The starting design is a 65-residue minibinder that is modelled with two helices resting against its target, a polyketide cyclase. The first helix meets a strand of the target and the loop leading into it, while the second lies along a target helix and the loop that follows.

Target sequence: MSGDGKPYSFATRWHVDAPIDPVWDALYHAEAYPEWWKAVLAVTKVDEGGPDGVGRTDRFVWKAPLGYRLRFELRLTTIDRPNRLGGVASGDLEGTGVWTLTSEEGATDVRYDWNVRTSLAWMNALAPVARPVFKSSHDAVMREGATGLARLLGVRVDH

Starting binder sequence: HKKKKKSKKELKKLLKDMKDAFKVLRKLFQKEAENEDPNDKELARQQEEAAIDFREKAEAYLAAQ

This is the structural model for those sequences.
């Protein structure tokens, strides 16, 4: 209960020139992220969750452009295939992450909402001067995701 | 609060101090990656101290512009 830093609210949008079902499948199978999403160093399944996937918990290691690691778990709480996938983060980052997918004329609009605080003492100590850097780092991680998704699906992804 | 402009020499020194402090912090990030011990409490303490030092120097530089 020591999330005493100011929260971060980041939103990212991708336009993916692919139908919604393959986009959903790529985002849903988080254990495969290290294969196509450069900034995601590791994903380990901790809990399978229930039959519908709610409660599935994955442990992530993200690498930021400056070289630091973010280690957190994401527990899925919302699975509304093919439009919405979201969960609660805990660990180095605490809060929520939500993917929202909308089909548009054979393509897919993707929105990712990331609303978190950090429990890392060094990040909280640095925050008064470094919040734009942390935003830029998050944006860079998401751009790497767009690039990786484009290669995975063989389509254009605008971001 | 009164906007105060520092000399070019003073700004160069403040910028250098800030950059030097950042190098310390980056070396600690690299040490963490090479160390492979995610629970190294002494490293975490060093990272926090380096972050505070960098923040203070960054604030001094920004206030002097």
């Amino acid at each position: 209960m020591s999330g005493d830093g100011k929260p971060y609210s980041f939103a990212t949008r991708w336009h993916v020139d692919a139908p919604i079902d393959p986009v959903w499948d790529a985002l849903y199978h988080a254990e495969a992220y290290p294969e196509w999403w450069k900034a995601v160093l590791a994903v380990t399944k901790v809990d399978e969750g229930g039959p519908d996937g709610v409660g599935r918990t994955d442990r992530f290691v993200w690498k930021a452009p400056l070289g630091y690691r973010l280690r957190f778990e994401l527990r899925l709480t919302t699975i509304d295939r093919p439009n919405r996938l979201g969960g609660v983060a805990s660990g180095d980052l605490e809060g929520t992450g939500v993917w929202t997918l909308t089909s548009e004329e054979g393509a897919t609009d993707v929105r990712y909402d990331w609303n978190v605080r950090t429990s890392l003492a060094w990040m909280n100590a640095l925050a008064p001067v470094a919040r734009p850097v942390f935003k830029s780092s998050h944006d860079a991680v998401m751009r790497e995701g767009a690039t990786g998704l484009a290669r995975l699906l063989g389509v254009r992804v605008d971001h | 609060h009164k906007k105060k402009k520092k000399s070019k020499k003073e700004l160069k020194k403040l910028l250098k101090d800030m950059k030097d402090a950042f190098k310390v912090l980056r070396k600690l990030f690299q040490k963490e990656a090479e160390n492979e011990d995610p629970n190294d409490k002494e490293l975490a303490r060093q990272q926090e101290e380096a972050a505070i030092d960098f923040r203070e120097k960054a604030e001094a530089y920004l206030a002097a512009q």

On the binder's first helix, Phe22 contacts target Leu66, Phe29 lies against target Tyr68 and Trp122, and Glu32 forms a salt bridge with target Arg71. On the second helix, Gln47 and Ala51 meet target Trp122, Glu48 meets Ala121, Phe54 meets Leu126 and Glu59 meets Val129. Binder Arg55 donates a hydrogen bond to the backbone of target Ala125 and also rests on Pro128 and Val129.

All structures and binding outcomes described here come from predictions, and none is measured. Each round modifies the best design so far, called the parent, and is judged against it. Substitutions always refer to the binder.

Round 1 tests Ala33Glu, on the first helix, where the alanine only grazes target Arg69. The modelled interface deteriorates, and the starting design remains the parent. The variant cannot be placed reliably on the target. Although a glutamate near an arginine might be expected to form a salt bridge, the longer, charged side chain may lack the room or the geometry to do so here.

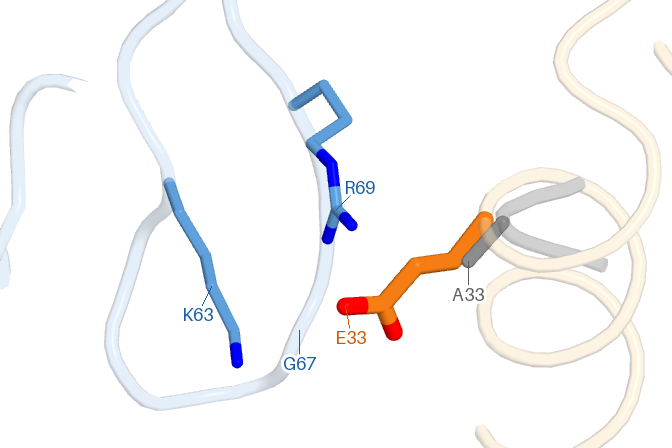
Ala33Glu, overlaid on the parent's pose near target Lys63, Gly67 and Arg69, with the old side chain in gray, the new one in orange and target residues in blue. Dashes in these pictures mark polar contacts in a single prediction; the text counts only contacts that most of the models share.

In round 2, Ala51Gly removes the methyl group with which the second helix touches target Trp122. The modelled interface deteriorates, so the alanine stays. With no dependable pose to inspect, the cause can only be inferred: glycine gives up a small nonpolar contact with the tryptophan, and its flexibility tends to destabilize a helix.

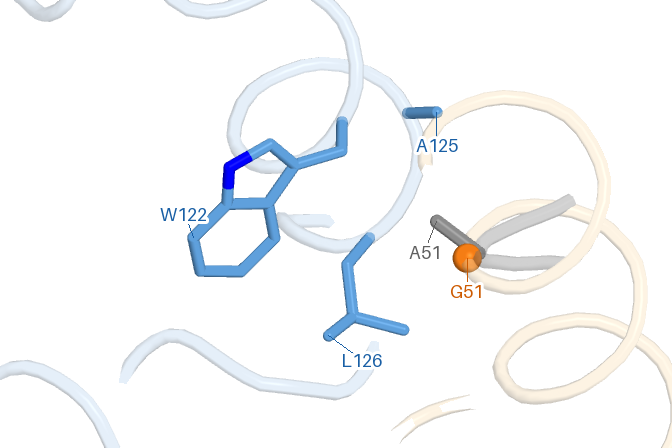
Ala51Gly, overlaid on the parent's pose, with target Trp122, Ala125 and Leu126.

Round 3 introduces Glu59Tyr toward the end of the second helix, where the glutamate lies against target Val129. The result is a deterioration of the modelled interface, and the substitution is dropped. The variant's position on the target is uncertain. A rigid aromatic ring may fit less easily beside this target loop than a slender, flexible side chain.

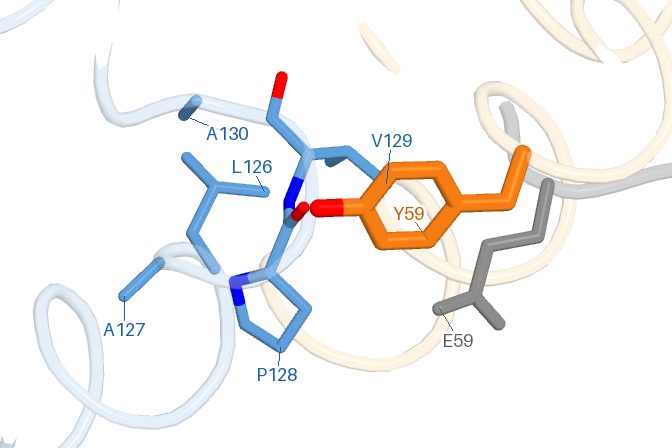
Glu59Tyr, overlaid on the parent's pose, beside target residues Leu126 to Ala130.

Phe29Leu, in round 4, replaces the first-helix ring that contacts both Tyr68 and Trp122 of the target. The modelled interface deteriorates and the parent is kept. No trustworthy arrangement of the complex emerges. Leucine is still hydrophobic, but it is smaller and lacks a flat face, so it probably spans the two target aromatics less well.

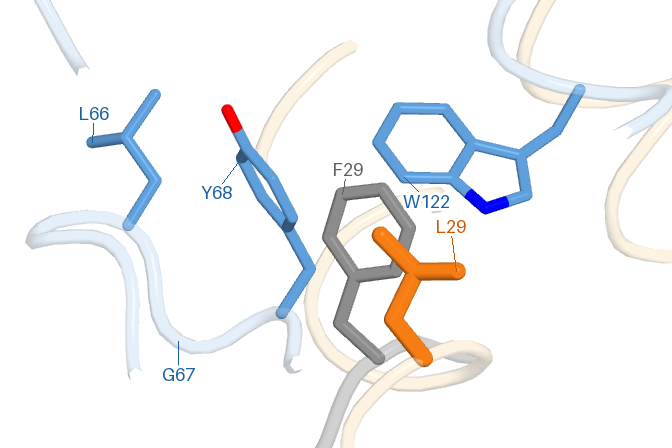
Phe29Leu with target Leu66, Gly67, Tyr68 and Trp122.

Round 5 combines Arg26Tyr + Phe54Tyr + Glu59Pro. In the parent, Arg26 brushes target Leu66, Phe54 contacts Leu126 and Glu59 contacts Val129. Together the substitutions make the modelled interface deteriorate, and none is retained. The docking is too uncertain to read. Proline could distort the second helix, and the hydroxyl at position 54 could be unwelcome beside a leucine, but the three effects cannot be separated.

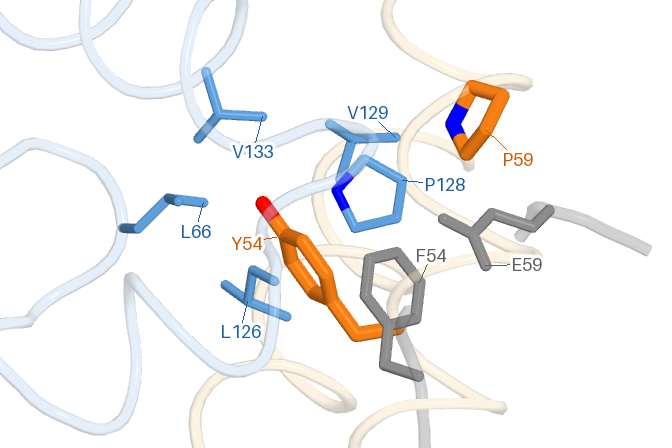
Phe54Tyr + Glu59Pro with target Leu66, Leu126, Pro128, Val129 and Val133.

Round 6 makes the substitution Arg55Tyr, exchanging the second-helix residue that hydrogen-bonds to the backbone of target Ala125 and lies over Pro128 and Val129. The modelled interface deteriorates, leaving the parent unchanged. The prediction offers no firm placement for the variant. Tyrosine could in principle cover a proline, but it is unlikely to present a hydrogen-bond donor where the long, flexible arginine does.

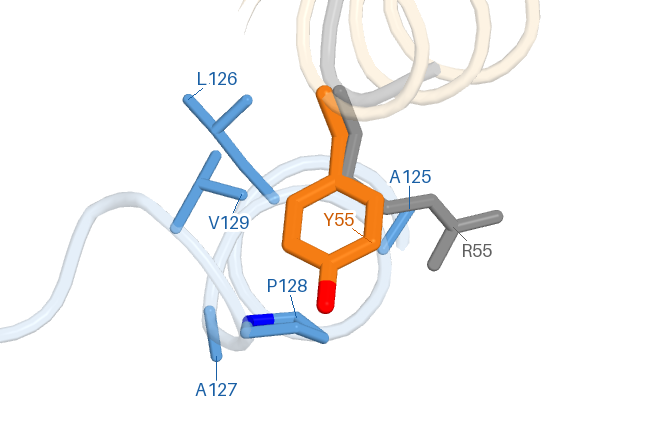
Arg55Tyr, overlaid on the parent's pose, with target residues Ala125 to Val129.

Round 7 alters the same residue, and its contacts with target Ala125, Pro128 and Val129, through Arg55His. Here too the modelled interface deteriorates, and arginine is kept. The binding geometry is again unresolved. Histidine can donate a hydrogen bond but is much shorter and mostly uncharged. Both replacements suggest that this site relies on arginine's combination of a long aliphatic stem and a polar tip.

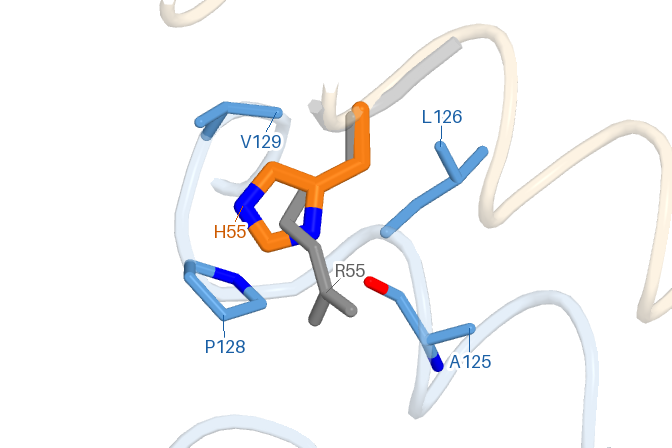
Arg55His with target Ala125, Leu126, Pro128 and Val129.

In round 8, Glu48Leu changes the second-helix residue that sits against target Ala121. The modelled interface improves greatly, and this variant becomes the parent. Leu48 contacts the same alanine, so the gain seems to come from better-matched chemistry with an existing partner. The methyl group of Ala121 offers nothing to a carboxylate, which is costly to remove from water, whereas leucine can bury nonpolar surface against it. Leucine also favors helical structure.

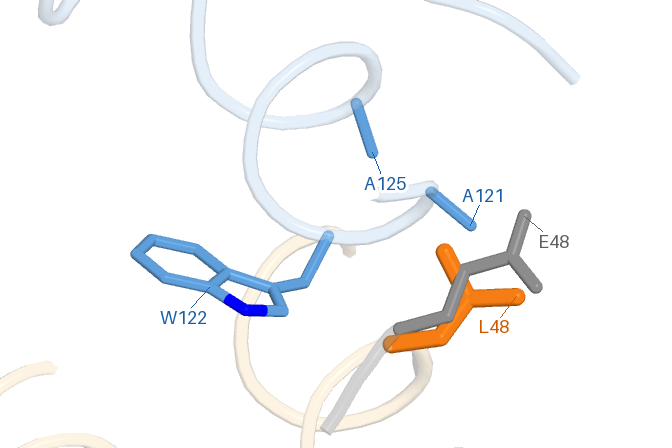
Glu48Leu with target Ala121, Trp122 and Ala125.

Round 9 applies Phe29Val + Glu32Ala + Arg55Trp. In the new parent, Phe29 touches target Leu66, Gly67, Tyr68 and Trp122, Glu32 pairs with Arg71, and Arg55 keeps its contacts with Ala125, Pro128 and Val129. The modelled interface deteriorates sharply, and the set is discarded. The variant finds no well-defined seat on the target. It loses an aromatic ring, the acidic half of a salt bridge and the arginine together, and any of these losses could contribute.

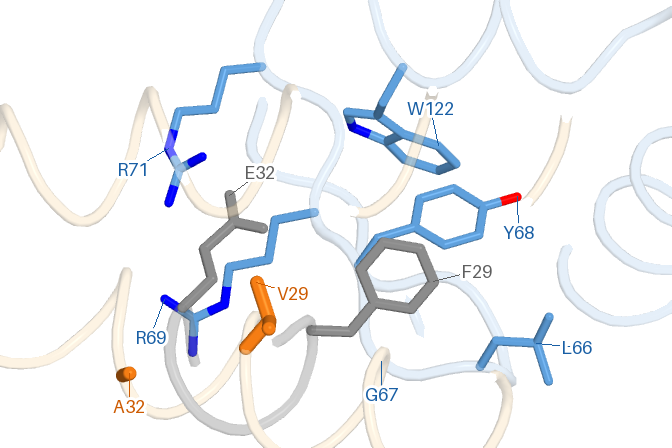
Phe29Val + Glu32Ala, overlaid on the parent's pose, with target Leu66, Gly67, Tyr68, Arg69, Arg71 and Trp122.

Round 10 tests Glu36Pro in the loop between the binder's helices, where the glutamate has no consistent contact with the target. A large deterioration of the modelled interface follows, and the parent stands. Pro36 has no consistent contact either, but the binder adopts a different pose. Direct contacts do not explain the result, although proline's restricted backbone may alter the loop in this sequence context.

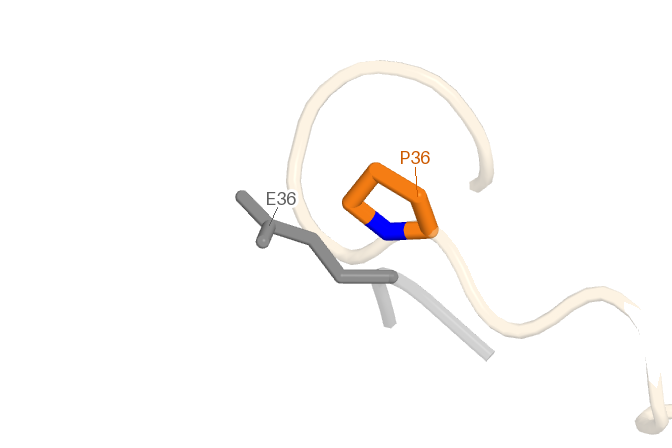
Glu36Pro, with the parent binder overlaid on the new pose and no target residue near enough to be drawn.

Phe54Trp, in round 11, enlarges the second-helix ring that contacts target Leu126. The modelled interface deteriorates markedly, so the substitution is not kept. The model cannot settle on how the variant sits. A plausible reading is that space beside Leu126 is limited, and that the larger indole crowds either the target or the binder's other helix.

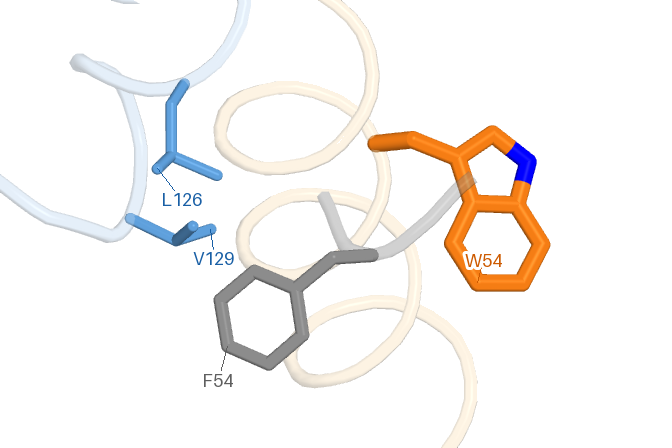
Phe54Trp, overlaid on the parent's pose, with target Leu126 and Val129.

Round 12 tries Phe54Val, placing a smaller side chain at the same contact with target Leu126. The modelled interface improves, and Val54 joins Leu48 in the parent. Valine still reaches Leu126, so an aromatic ring is not needed for that contact. A compact nonpolar group may let the helix settle more comfortably, an interpretation consistent with the losses seen for tryptophan and for the combination containing tyrosine.

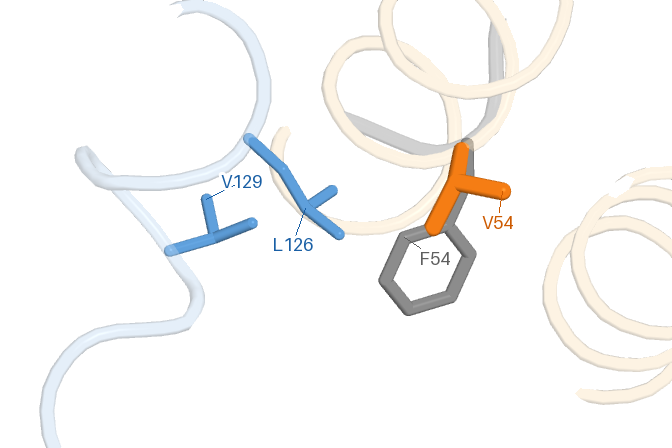
Phe54Val with target Leu126 and Val129.

In round 13, Asn39His alters a residue in the binder's connecting loop that makes no lasting contact with the target. The modelled interface deteriorates severely, and asparagine is retained. The variant has no reliable pose, and the contacts offer no explanation. Asparagine often supports turns and the starts of helices, so an indirect effect on the binder's shape is possible.

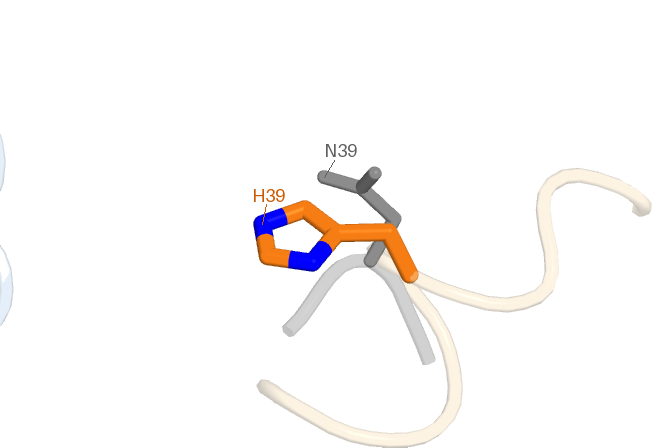
Asn39His, with no target residue close enough to be drawn.

Round 14 brings together Glu32Asp + Arg55Ser + Glu59Leu. The original residues supply, respectively, the salt bridge to target Arg71, the contacts with Ala125, Pro128 and Val129, and a further contact with Val129. The modelled interface deteriorates substantially, and the parent is unchanged. Where the variant would bind is unclear. Aspartate keeps the charge but shortens its reach, and serine is far too short to stand in for arginine. The loss of Arg55 fits the earlier rounds, but it is not isolated here.

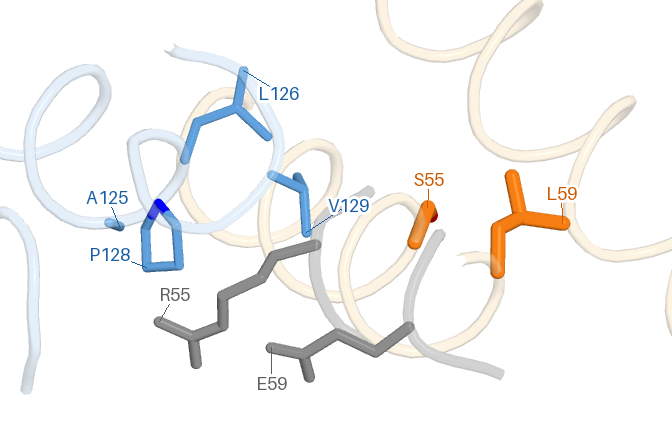
Arg55Ser + Glu59Leu, overlaid on the parent's pose, with target Ala125, Leu126, Pro128 and Val129.

Round 15 consists of Phe29Ala + Ala58Arg + Glu59Lys. In this parent, Phe29 lies against target Gly67, Tyr68 and Trp122, while Ala58 and Glu59 both touch Val129. The modelled interface deteriorates by a wide margin, and all three substitutions are set aside. No credible docked arrangement is obtained. Removing the ring probably leaves a gap by the target aromatics, and two long cationic side chains may suit the valine poorly, though the share of each is unknown.

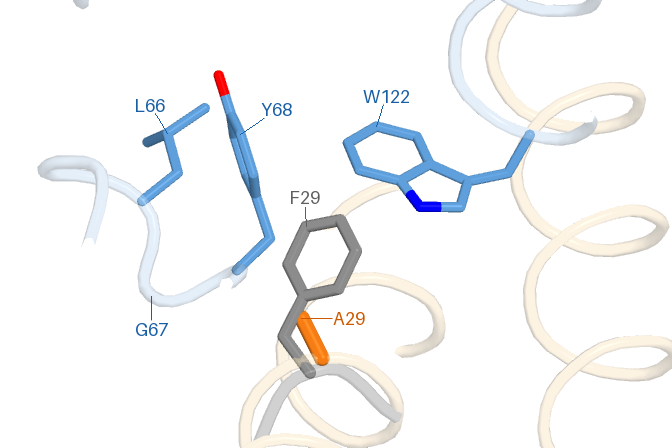
Phe29Ala, overlaid on the parent's pose, with target Leu66, Gly67, Tyr68 and Trp122.

Round 16 examines Phe29Trp + Glu36Pro + Glu59Gln. Beforehand, Phe29 contacts target Gly67, Tyr68 and Trp122, Glu36 only skims Arg69, and Glu59 rests on Val129. The modelled interface improves, and all three substitutions are carried forward. Trp29 contacts target Leu66, Tyr68 and Trp122, Pro36 lightly touches Arg71, and Gln59 remains on Val129.

A broader ring may cover the aromatic patch better, in keeping with the losses in every variant that shrinks position 29. Glutamine preserves the shape of glutamate while removing a charge next to a nonpolar residue. No single substitution can be credited, however. Glu36Pro alone causes a large deterioration in an earlier parent, so it may be helpful in this setting or merely offset by the other two.

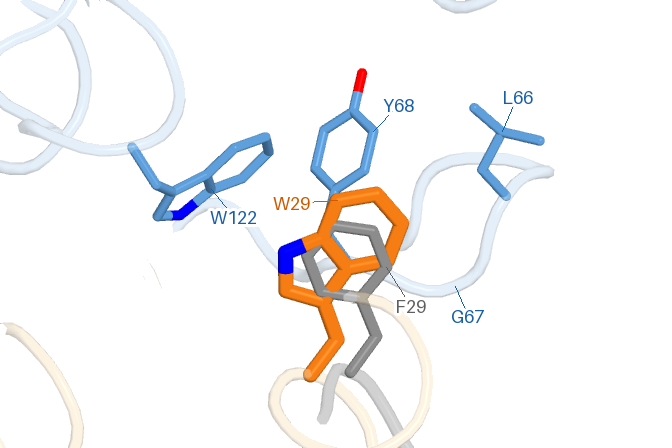
Phe29Trp with target Leu66, Gly67, Tyr68 and Trp122.

The round 16 variant is the best design overall, differing from the start by Phe29Trp + Glu36Pro + Glu48Leu + Phe54Val + Glu59Gln. Its modelled interface is greatly improved over that of the starting design and is predicted with confidence.

Final binder sequence: HKKKKKSKKELKKLLKDMKDAFKVLRKLWQKEAENPDPNDKELARQQLEAAIDVREKAQAYLAAQ

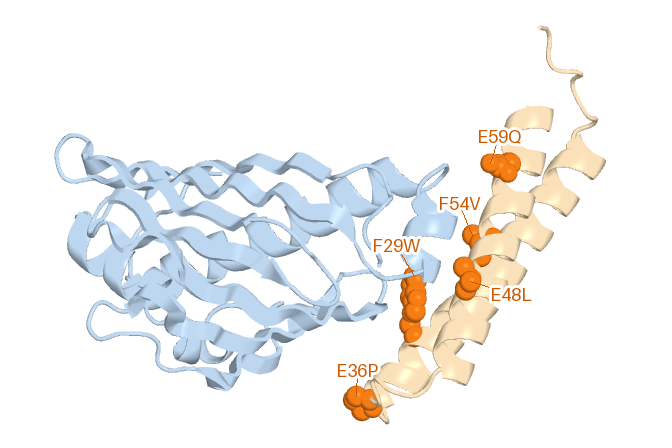
The whole final complex, with the target in pale blue, the binder in pale orange and the side chains that differ from the start as orange spheres.

Taken together, the predictions favor a binder that covers the target's nonpolar surface with side chains of well-matched size, supported by a few polar contacts. On the first helix, they favor a large aromatic residue at position 29, against target Leu66, Tyr68 and Trp122. In the final model it is flanked by Phe22 on target Leu66, Arg26 hydrogen-bonding to the backbone of that leucine, Glu32 paired with target Arg71 and the small Ala33 against Arg69.

On the second helix, the clearest predicted gains come from leucine in place of glutamate at position 48, facing target Ala121, and from a compact valine at position 54, facing Leu126. The predictions also favor keeping Ala51, which shares target Trp122 with Gln47, and Arg55, which reaches the backbone of Ala125 while covering Pro128 and Val129. Ala58 and Gln59 complete the contact with target Val129, although neither is tested on its own.

The predictions disfavor a smaller side chain at binder position 29, glutamate at 33 or 48, glycine at 51, a bulky ring at 54 or 59, and every replacement tried for Arg55. They also counsel care in the connecting loop, where a single substitution at position 36 or 39 can greatly weaken the modelled interface despite little or no contact with the target.